Scientist: What is the starting design, and how does it sit on its target?

Colleague: It is an antibody Fv against a toxin from Rhodopseudomonas.

Target sequence: MAHNRRISPKARVDLDAIWSFIAADSEKAADAMIEQITAAFAMLTDNPNAGRLRPEISAAVRSFPVKRYLIFYVAEASGIKIIRVLHGRQDRSRQDLAP

Starting design: VH: EVQLVESGGGLVKPGGSLRLSCAASGFTFSKYAMHWVRQTPEKRLEWVATISNDGSTTYFPDSVKGRFTISRDNAKNSLYLQMNSLRAEDTAVYYCARELYGSSPFSGAILDVWGQGTTVTVSS VL: DIVMTQTPLSLSVTPGQPASISCKSSQRVLDYLGASILNWYLQKPGQSPQLLIYYVSVRFSGVPDRFSGSGSGTDFTLKISRVEAEDVGVYYCMQSSETPLTFGGGTKVEIK

Co-folded model of the target and the binder:
Amino acid sequence: MAHNRRISPKARVDLDAIWSFIAADSEKAADAMIEQITAAFAMLTDNPNAGRLRPEISAAVRSFPVKRYLIFYVAEASGIKIIRVLHGRQDRSRQDLAP
Amino acid sequence: EVQLVESGGGLVKPGGSLRLSCAASGFTFSKYAMHWVRQTPEKRLEWVATISNDGSTTYFPDSVKGRFTISRDNAKNSLYLQMNSLRAEDTAVYYCARELYGSSPFSGAILDVWGQGTTVTVSS
Amino acid sequence: DIVMTQTPLSLSVTPGQPASISCKSSQRVLDYLGASILNWYLQKPGQSPQLLIYYVSVRFSGVPDRFSGSGSGTDFTLKISRVEAEDVGVYYCMQSSETPLTFGGGTKVEIK
Repeated sequence: MAHNRRISPKARVDLDAIWSFIAADSEKAADAMIEQITAAFAMLTDNPNAGRLRPEISAAVRSFPVKRYLIFYVAEASGIKIIRVLHGRQDRSRQDLAP
Repeated sequence: EVQLVESGGGLVKPGGSLRLSCAASGFTFSKYAMHWVRQTPEKRLEWVATISNDGSTTYFPDSVKGRFTISRDNAKNSLYLQMNSLRAEDTAVYYCARELYGSSPFSGAILDVWGQGTTVTVSS
Repeated sequence: DIVMTQTPLSLSVTPGQPASISCKSSQRVLDYLGASILNWYLQKPGQSPQLLIYYVSVRFSGVPDRFSGSGSGTDFTLKISRVEAEDVGVYYCMQSSETPLTFGGGTKVEIK
């Protein structure tokens, strides 16, 4: 059975911003970080409960760390939906994390 | 001010050649992938070419592949389109356009800045 | 190639009324990350195209919030909640999820 992975428009923008921020110093490092994050997407698609529940955000939202970043996602019947990818030290109270 | 200014358009006979230029200013040109998009007399938009920020990778649709070449000179902040073996269906306004997220290999072609266009007419 | 079909071909709208433009793709518009790279451009009379919306629903900087995009898979919609005189022009959708990059045929929006 195929597992679907979906990424929200905001999360797609998050990845572009992460790449651009790192690429100011090193495009190779930027590419490597995106590859690590997207490898985690594949792992989470196969293991949707691997991330920590974040009930303070929403009942269904989970987070999973990759280096300095947190992947915020929800499990779906046929896979996962990536909601946001944020720096772990960002003030999350100013972020729209609603799925 | 980010600007792109095309030039080099004109009237040319079928089978002829023409070289378009795009002068970039107001941003670090060498960090951005660049594109050519044309608009036919019927107002249809057609993608024509893409070049990576360092010029190492180019892409074309089959309709122009082998006839058109895209190049850049990052020292001169300039983008070029060499058009050979021109056909009547190549008649269009040619725009250069900048990719929003620069050279990201994970970004789609999101065209945030367009030039004013230069007109190419291919007619006997 | 992914064919992008826009409807309607033209709209004549009373100022202050909503407008809705459909863009349908011949195949799913998804990149390897599972994002739809579906963008909207406006070409005002006498001008070059300008970016309005990218990734289906993300408004480009400076675009008023009366513009919204939605959709998934093969079906996408641009809505203008209250059309203003400055919104006149031709609207194009574009997929950039795979080469060749392809545009819709355009939808002309006019004020009546």

Every structure and binding outcome here is computed rather than measured. Numbering is sequential along each chain, and binder residues are labelled heavy or light.

In CDR-H3, heavy S104, P105 and F106 gather around target W19. Target R12 forms a salt bridge with light D31 and lies against light L33, A35 and Y55.

Scientist: Take heavy F106Q with light A35Y. The phenylalanine contacts target W19, D31 and I34 and has a backbone hydrogen bond to R12, which the alanine also touches. Is this variant predicted to bind more tightly than the start?

Colleague: No, far less tightly, so the start remains the incumbent. No reliable pose emerges. Glutamine may sacrifice hydrophobic packing and tyrosine may crowd target R12, but their effects can't be separated.

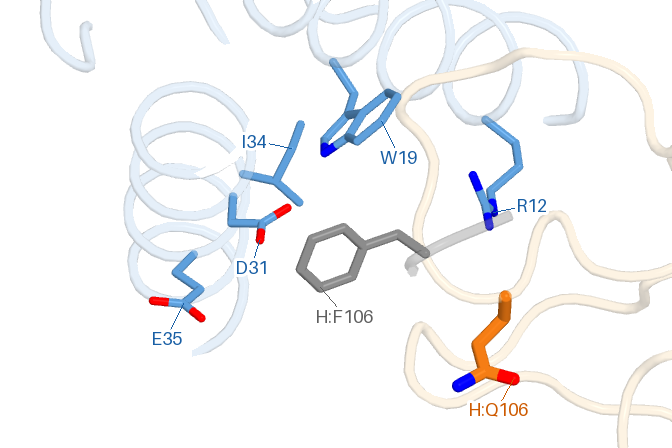
Heavy F106Q overlaid on the earlier pose, with the old side chain gray, the new one orange, and target R12, W19, D31, I34 and E35 blue. These views use one predicted model apiece and draw its polar contacts as dashes; the text counts only contacts that most of the models share.

Scientist: Heavy P105 rests against target W19. True or false: heavy P105R would favor binding.

Colleague: True, as modelled, and it becomes the incumbent. Arginine still touches target W19 and adds salt bridges to E27 and D31. Matching that acidic surface probably outweighs the contacts lost elsewhere.

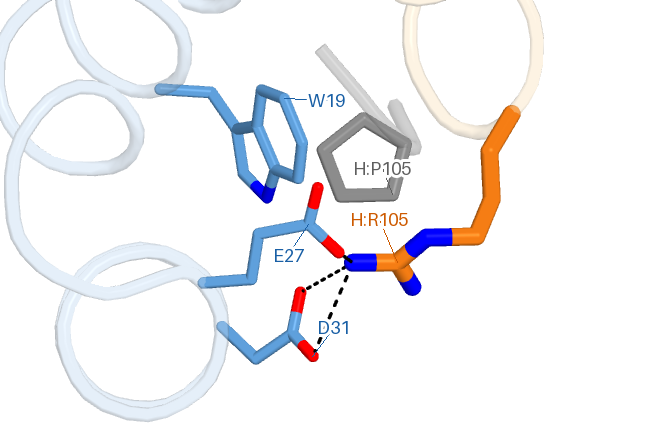
Heavy P105R near target W19, E27 and D31, with the old binder overlaid on the new pose.

Scientist: Heavy R105Y with light D31W replaces that arginine and the aspartate paired with target R12. Would dropping this variant mean missing a better binder?

Colleague: No, drop it; predicted binding falls sharply, with no dependable pose. Losing salt bridges on both chains is a plausible cause, as is the added bulk.

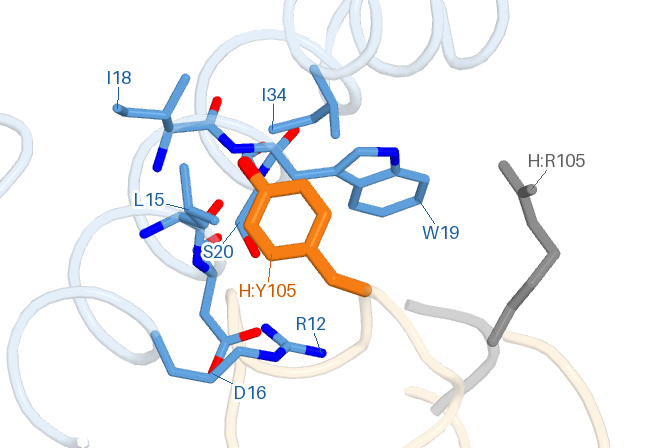
Heavy R105Y overlaid on the earlier pose, with target R12, L15, D16, I18, W19, S20 and I34.

Scientist: Heavy Y101 touches target D16 and has a backbone hydrogen bond to S20. Does heavy Y101I bind more tightly than the incumbent?

Colleague: No, about as tightly in the predictions, so it isn't kept. Isoleucine lies against target D16 and W19, suggesting that another hydrophobic side chain can serve here.

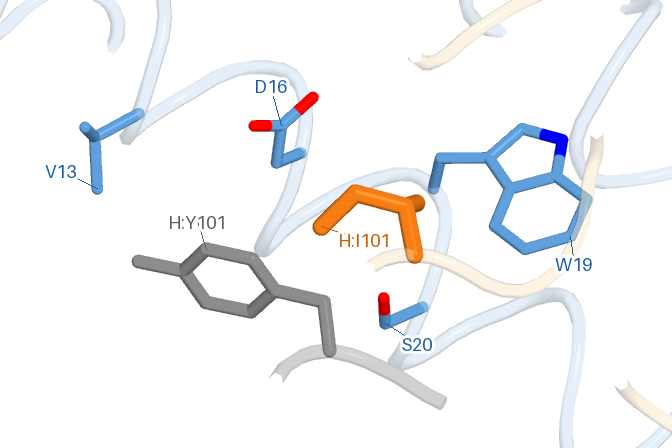
Heavy Y101I with target V13, D16, W19 and S20.

Scientist: Heavy F106 now contacts target L15, D16, W19 and I34, retaining its backbone bond to R12. True or false: heavy F106Y would favor binding.

Colleague: False; computed binding hardly moves, and phenylalanine stays. Tyrosine preserves the backbone bond and the packing against target W19 and I34. It also hydrogen-bonds to target E35, which may only repay the cost of taking its hydroxyl out of water.

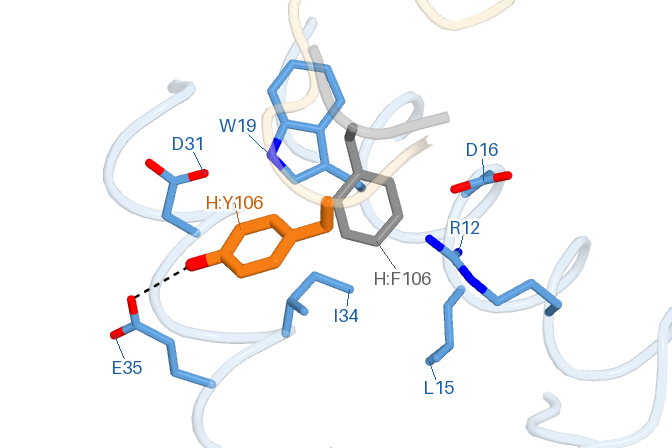
Heavy F106Y with target R12, L15, D16, W19, D31, I34 and E35.

Scientist: Light L33 leans on target R12. If I skip light L33G, do I miss a better binder?

Colleague: No, it is predicted to bind far worse, and its placement is uncertain. Glycine removes the side chain and frees the backbone, so both packing and CDR-L1's shape may suffer.

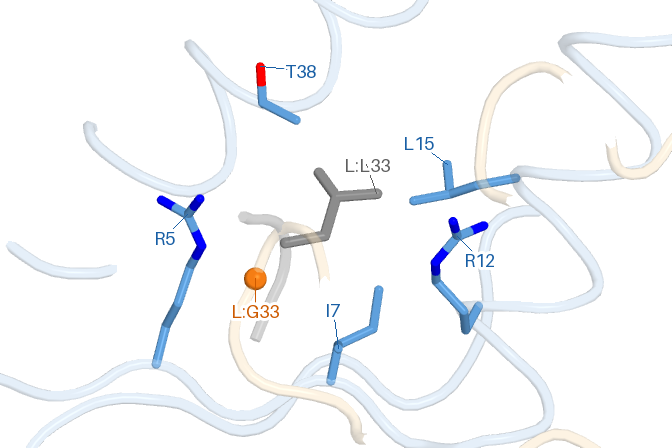
Light L33G overlaid on the earlier pose, with target R5, I7, R12, L15 and T38.

Scientist: Back to the ring beside target W19 and I34. Does heavy F106M tighten binding?

Colleague: No, modelled binding is about equal, and the incumbent stands. Methionine reaches target L15, W19 and I34 and keeps the backbone bond to R12. Hydrophobic bulk seems to matter more than aromaticity.

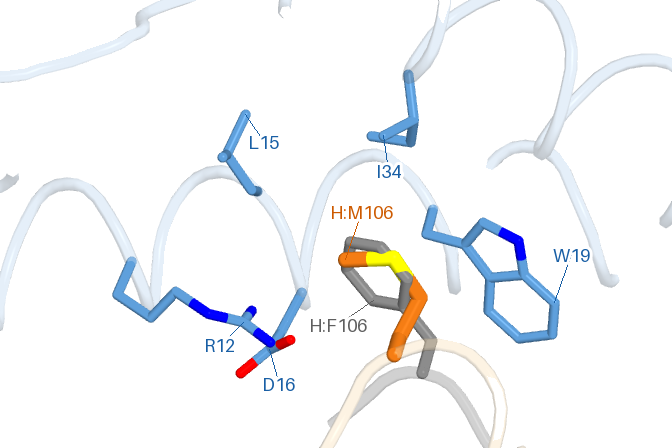
Heavy F106M with target R12, L15, D16, W19 and I34.

Scientist: In the incumbent, light Y32 only grazes target I34. True or false: light Y32S would favor binding.

Colleague: False; binding is expected to stay about the same, so it isn't adopted here. Serine just brushes target R5, and the ring apparently contributes little.

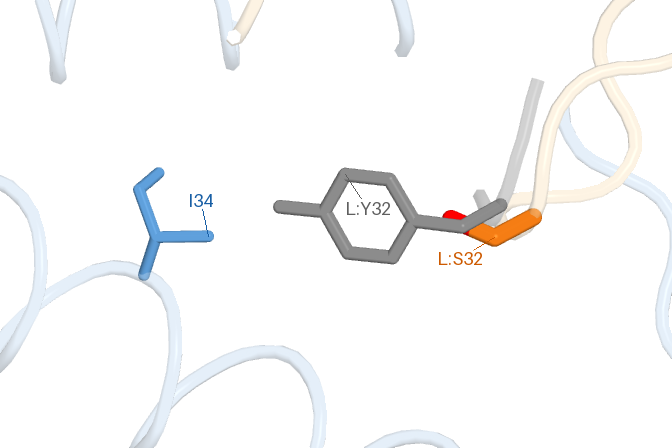
Light Y32S with target I34.

Scientist: Heavy R105Y alone replaces the arginine that touches target W19 and pairs with E27 and D31. Would leaving it out cost me a better binder?

Colleague: No, leave it out; predicted binding declines. Tyrosine settles against target I34 but cannot form salt bridges, which supports charge as the arginine's advantage.

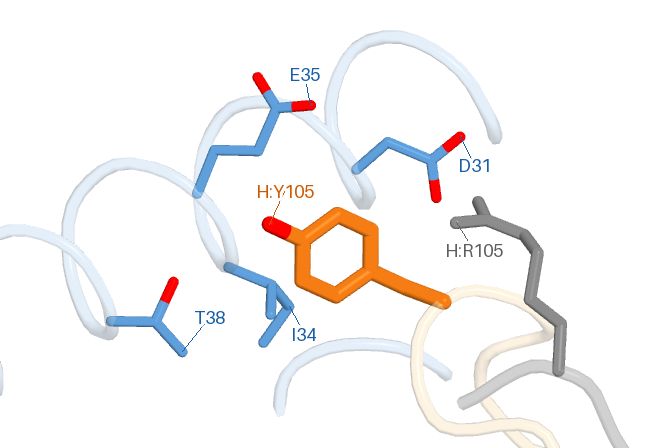
Heavy R105Y near target D31, I34, E35 and T38, with the old binder overlaid on the new pose.

Scientist: Light S36 has no consistent contact with the target. Does light S36E bind more tightly than the incumbent?

Colleague: Yes, more tightly by prediction, so it joins heavy P105R in the incumbent. Glutamate has no consistent contact either, so the contacts don't explain the gain.

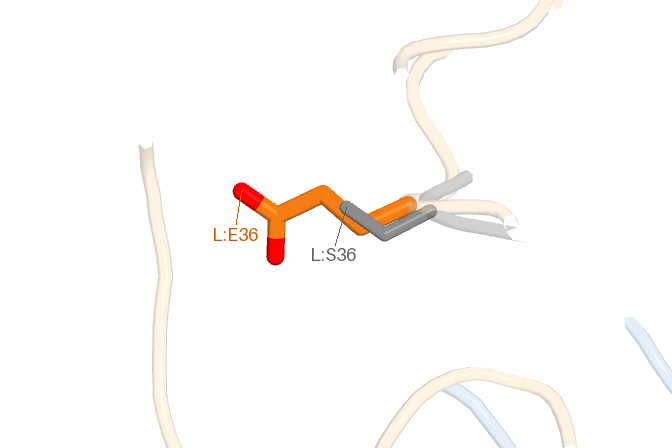
Light S36E, with no target residue close enough to draw.

Scientist: In this incumbent, light Y32 has a backbone hydrogen bond to target R5. True or false: light Y32S would favor binding here.

Colleague: False; computed binding is essentially unaffected, and the incumbent holds. Serine makes the same bond, presumably because a backbone contact doesn't need the ring.

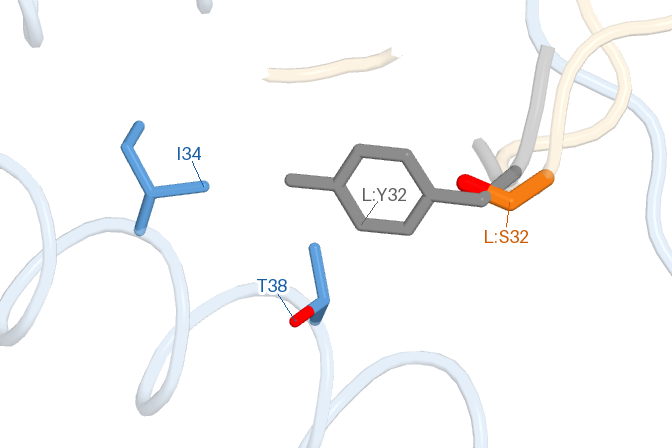
Light Y32S with target I34 and T38.

Scientist: Light D31 pairs with target R12, while light L33 contacts target R12, L15 and T38. Would discarding light D31Y with light L33T mean missing a better binder?

Colleague: No, discard it; modelled binding is much weaker, with no trustworthy pose. Removing the charge and shortening the leucine may both loosen the hold on target R12, though neither mutation is isolated.

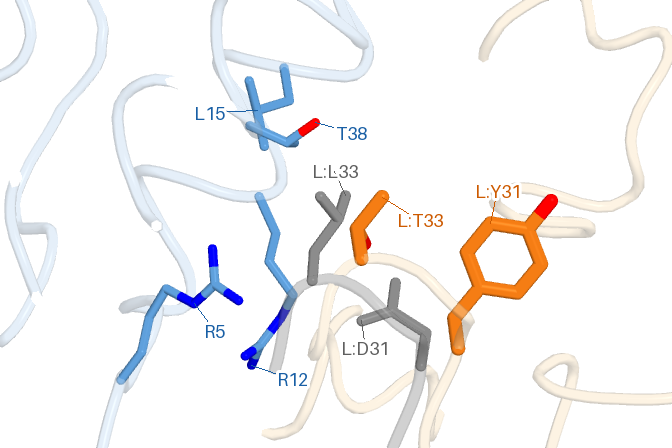
Light D31Y and L33T with target R5, R12, L15 and T38.

Scientist: Light Y55 lies across target P9, R12, V13 and D16, hydrogen-bonding to R12 and D16. Does light Y55I bind more tightly?

Colleague: No, less tightly as predicted, so tyrosine stays. Isoleucine touches only target P9 and R12 and makes neither hydrogen bond. It probably lacks both the reach and the polar tip this site suits.

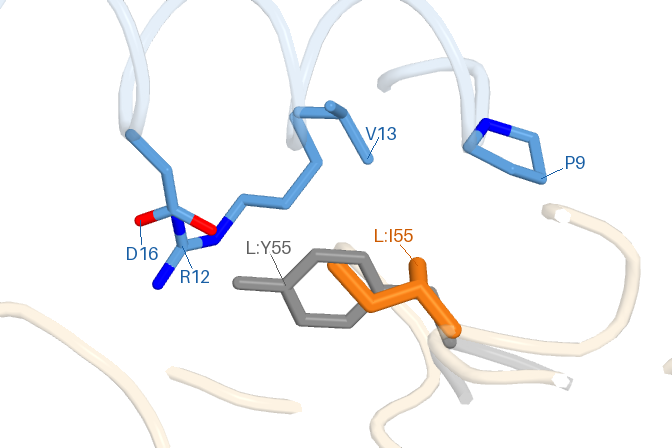
Light Y55I with target P9, R12, V13 and D16.

Scientist: Heavy G108 has no stable target contact, and light Y32 has its backbone bond to target R5. True or false: heavy G108A with light Y32S would favor binding.

Colleague: True, in the predictions, and both enter the incumbent. Serine keeps the bond, and alanine skims target R12. CDR-H3's contacts shift: heavy Y101 trades target D16 and S20 for W19, heavy S103 hydrogen-bonds to target D31, and heavy R105 leaves target E27 and meets E35. Since light Y32S alone is neutral on the same incumbent, alanine is the likely cause, alone or with the serine, perhaps by restraining the loop.

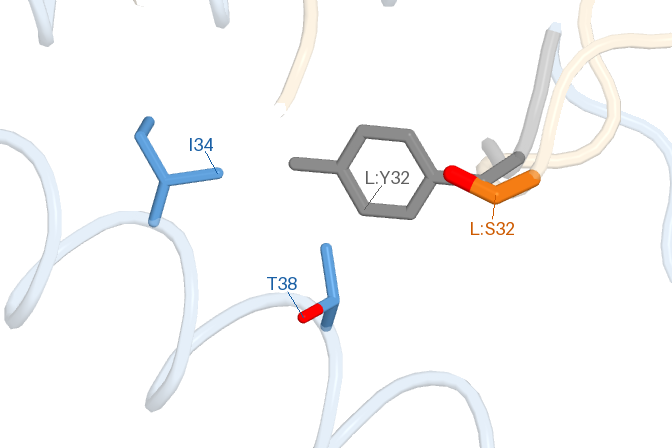
The light Y32S mutation of this pair, with target I34 and T38.

Scientist: Light Y55V replaces the tyrosine spanning target P9, R12, V13 and D16. Do I miss a better binder by dropping it?

Colleague: No, drop it; expected binding weakens. Like isoleucine, valine retains only target P9 and R12 and loses the hydrogen bonds, which suggests the same explanation.

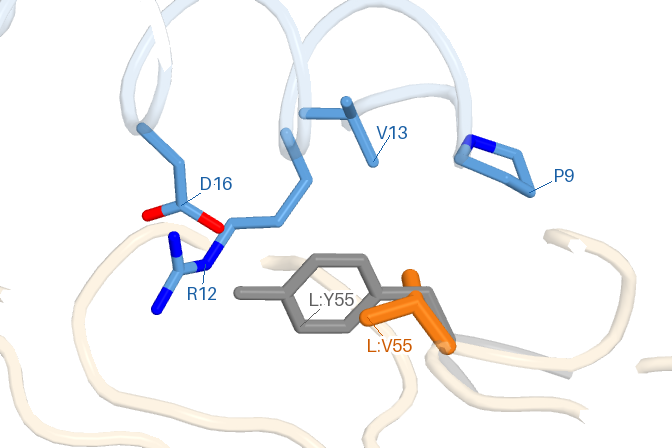
Light Y55V with target P9, R12, V13 and D16.

Scientist: Which design is best overall?

Colleague: The one carrying heavy P105R and G108A with light Y32S and S36E. It is predicted to bind far better than the start, and its interface is modelled with confidence.

Final design: VH: EVQLVESGGGLVKPGGSLRLSCAASGFTFSKYAMHWVRQTPEKRLEWVATISNDGSTTYFPDSVKGRFTISRDNAKNSLYLQMNSLRAEDTAVYYCARELYGSSRFSAAILDVWGQGTTVTVSS VL: DIVMTQTPLSLSVTPGQPASISCKSSQRVLDSLGAEILNWYLQKPGQSPQLLIYYVSVRFSGVPDRFSGSGSGTDFTLKISRVEAEDVGVYYCMQSSETPLTFGGGTKVEIK

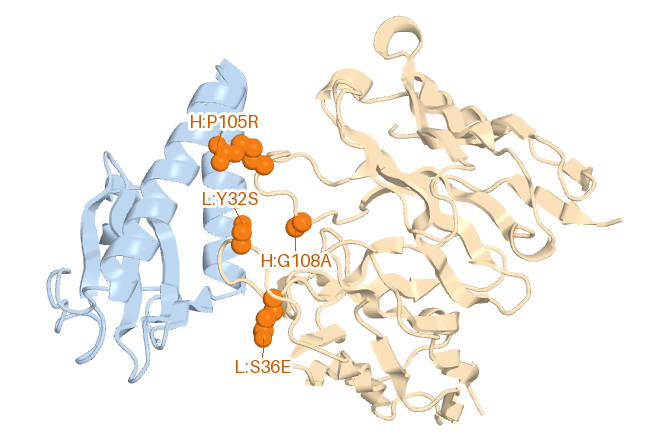
The whole final complex, with the target pale blue, the binder pale orange and side chains that differ from the start as orange spheres.

Scientist: So what does this target want from a binder?

Colleague: The predictions favor surrounding target R12 with an acidic side chain at light 31, leucine at light 33 and tyrosine at light 55, which also hydrogen-bonds to target D16. They favor a positive charge at heavy 105 for the acidic stretch of target E27, D31 and E35, with E35 its partner in the final design. Heavy 106 suits a large hydrophobic side chain against target I34, whether phenylalanine, tyrosine or methionine. Alanine at heavy 108 and glutamate at light 36 appear to help indirectly, while light 32 can do without its ring.

They disfavor glycine at light 33, isoleucine or valine at light 55, and proline or tyrosine at heavy 105. Aromatics at light 31 or 35, threonine at light 33 and glutamine at heavy 106 also look risky, though each appears only alongside another mutation.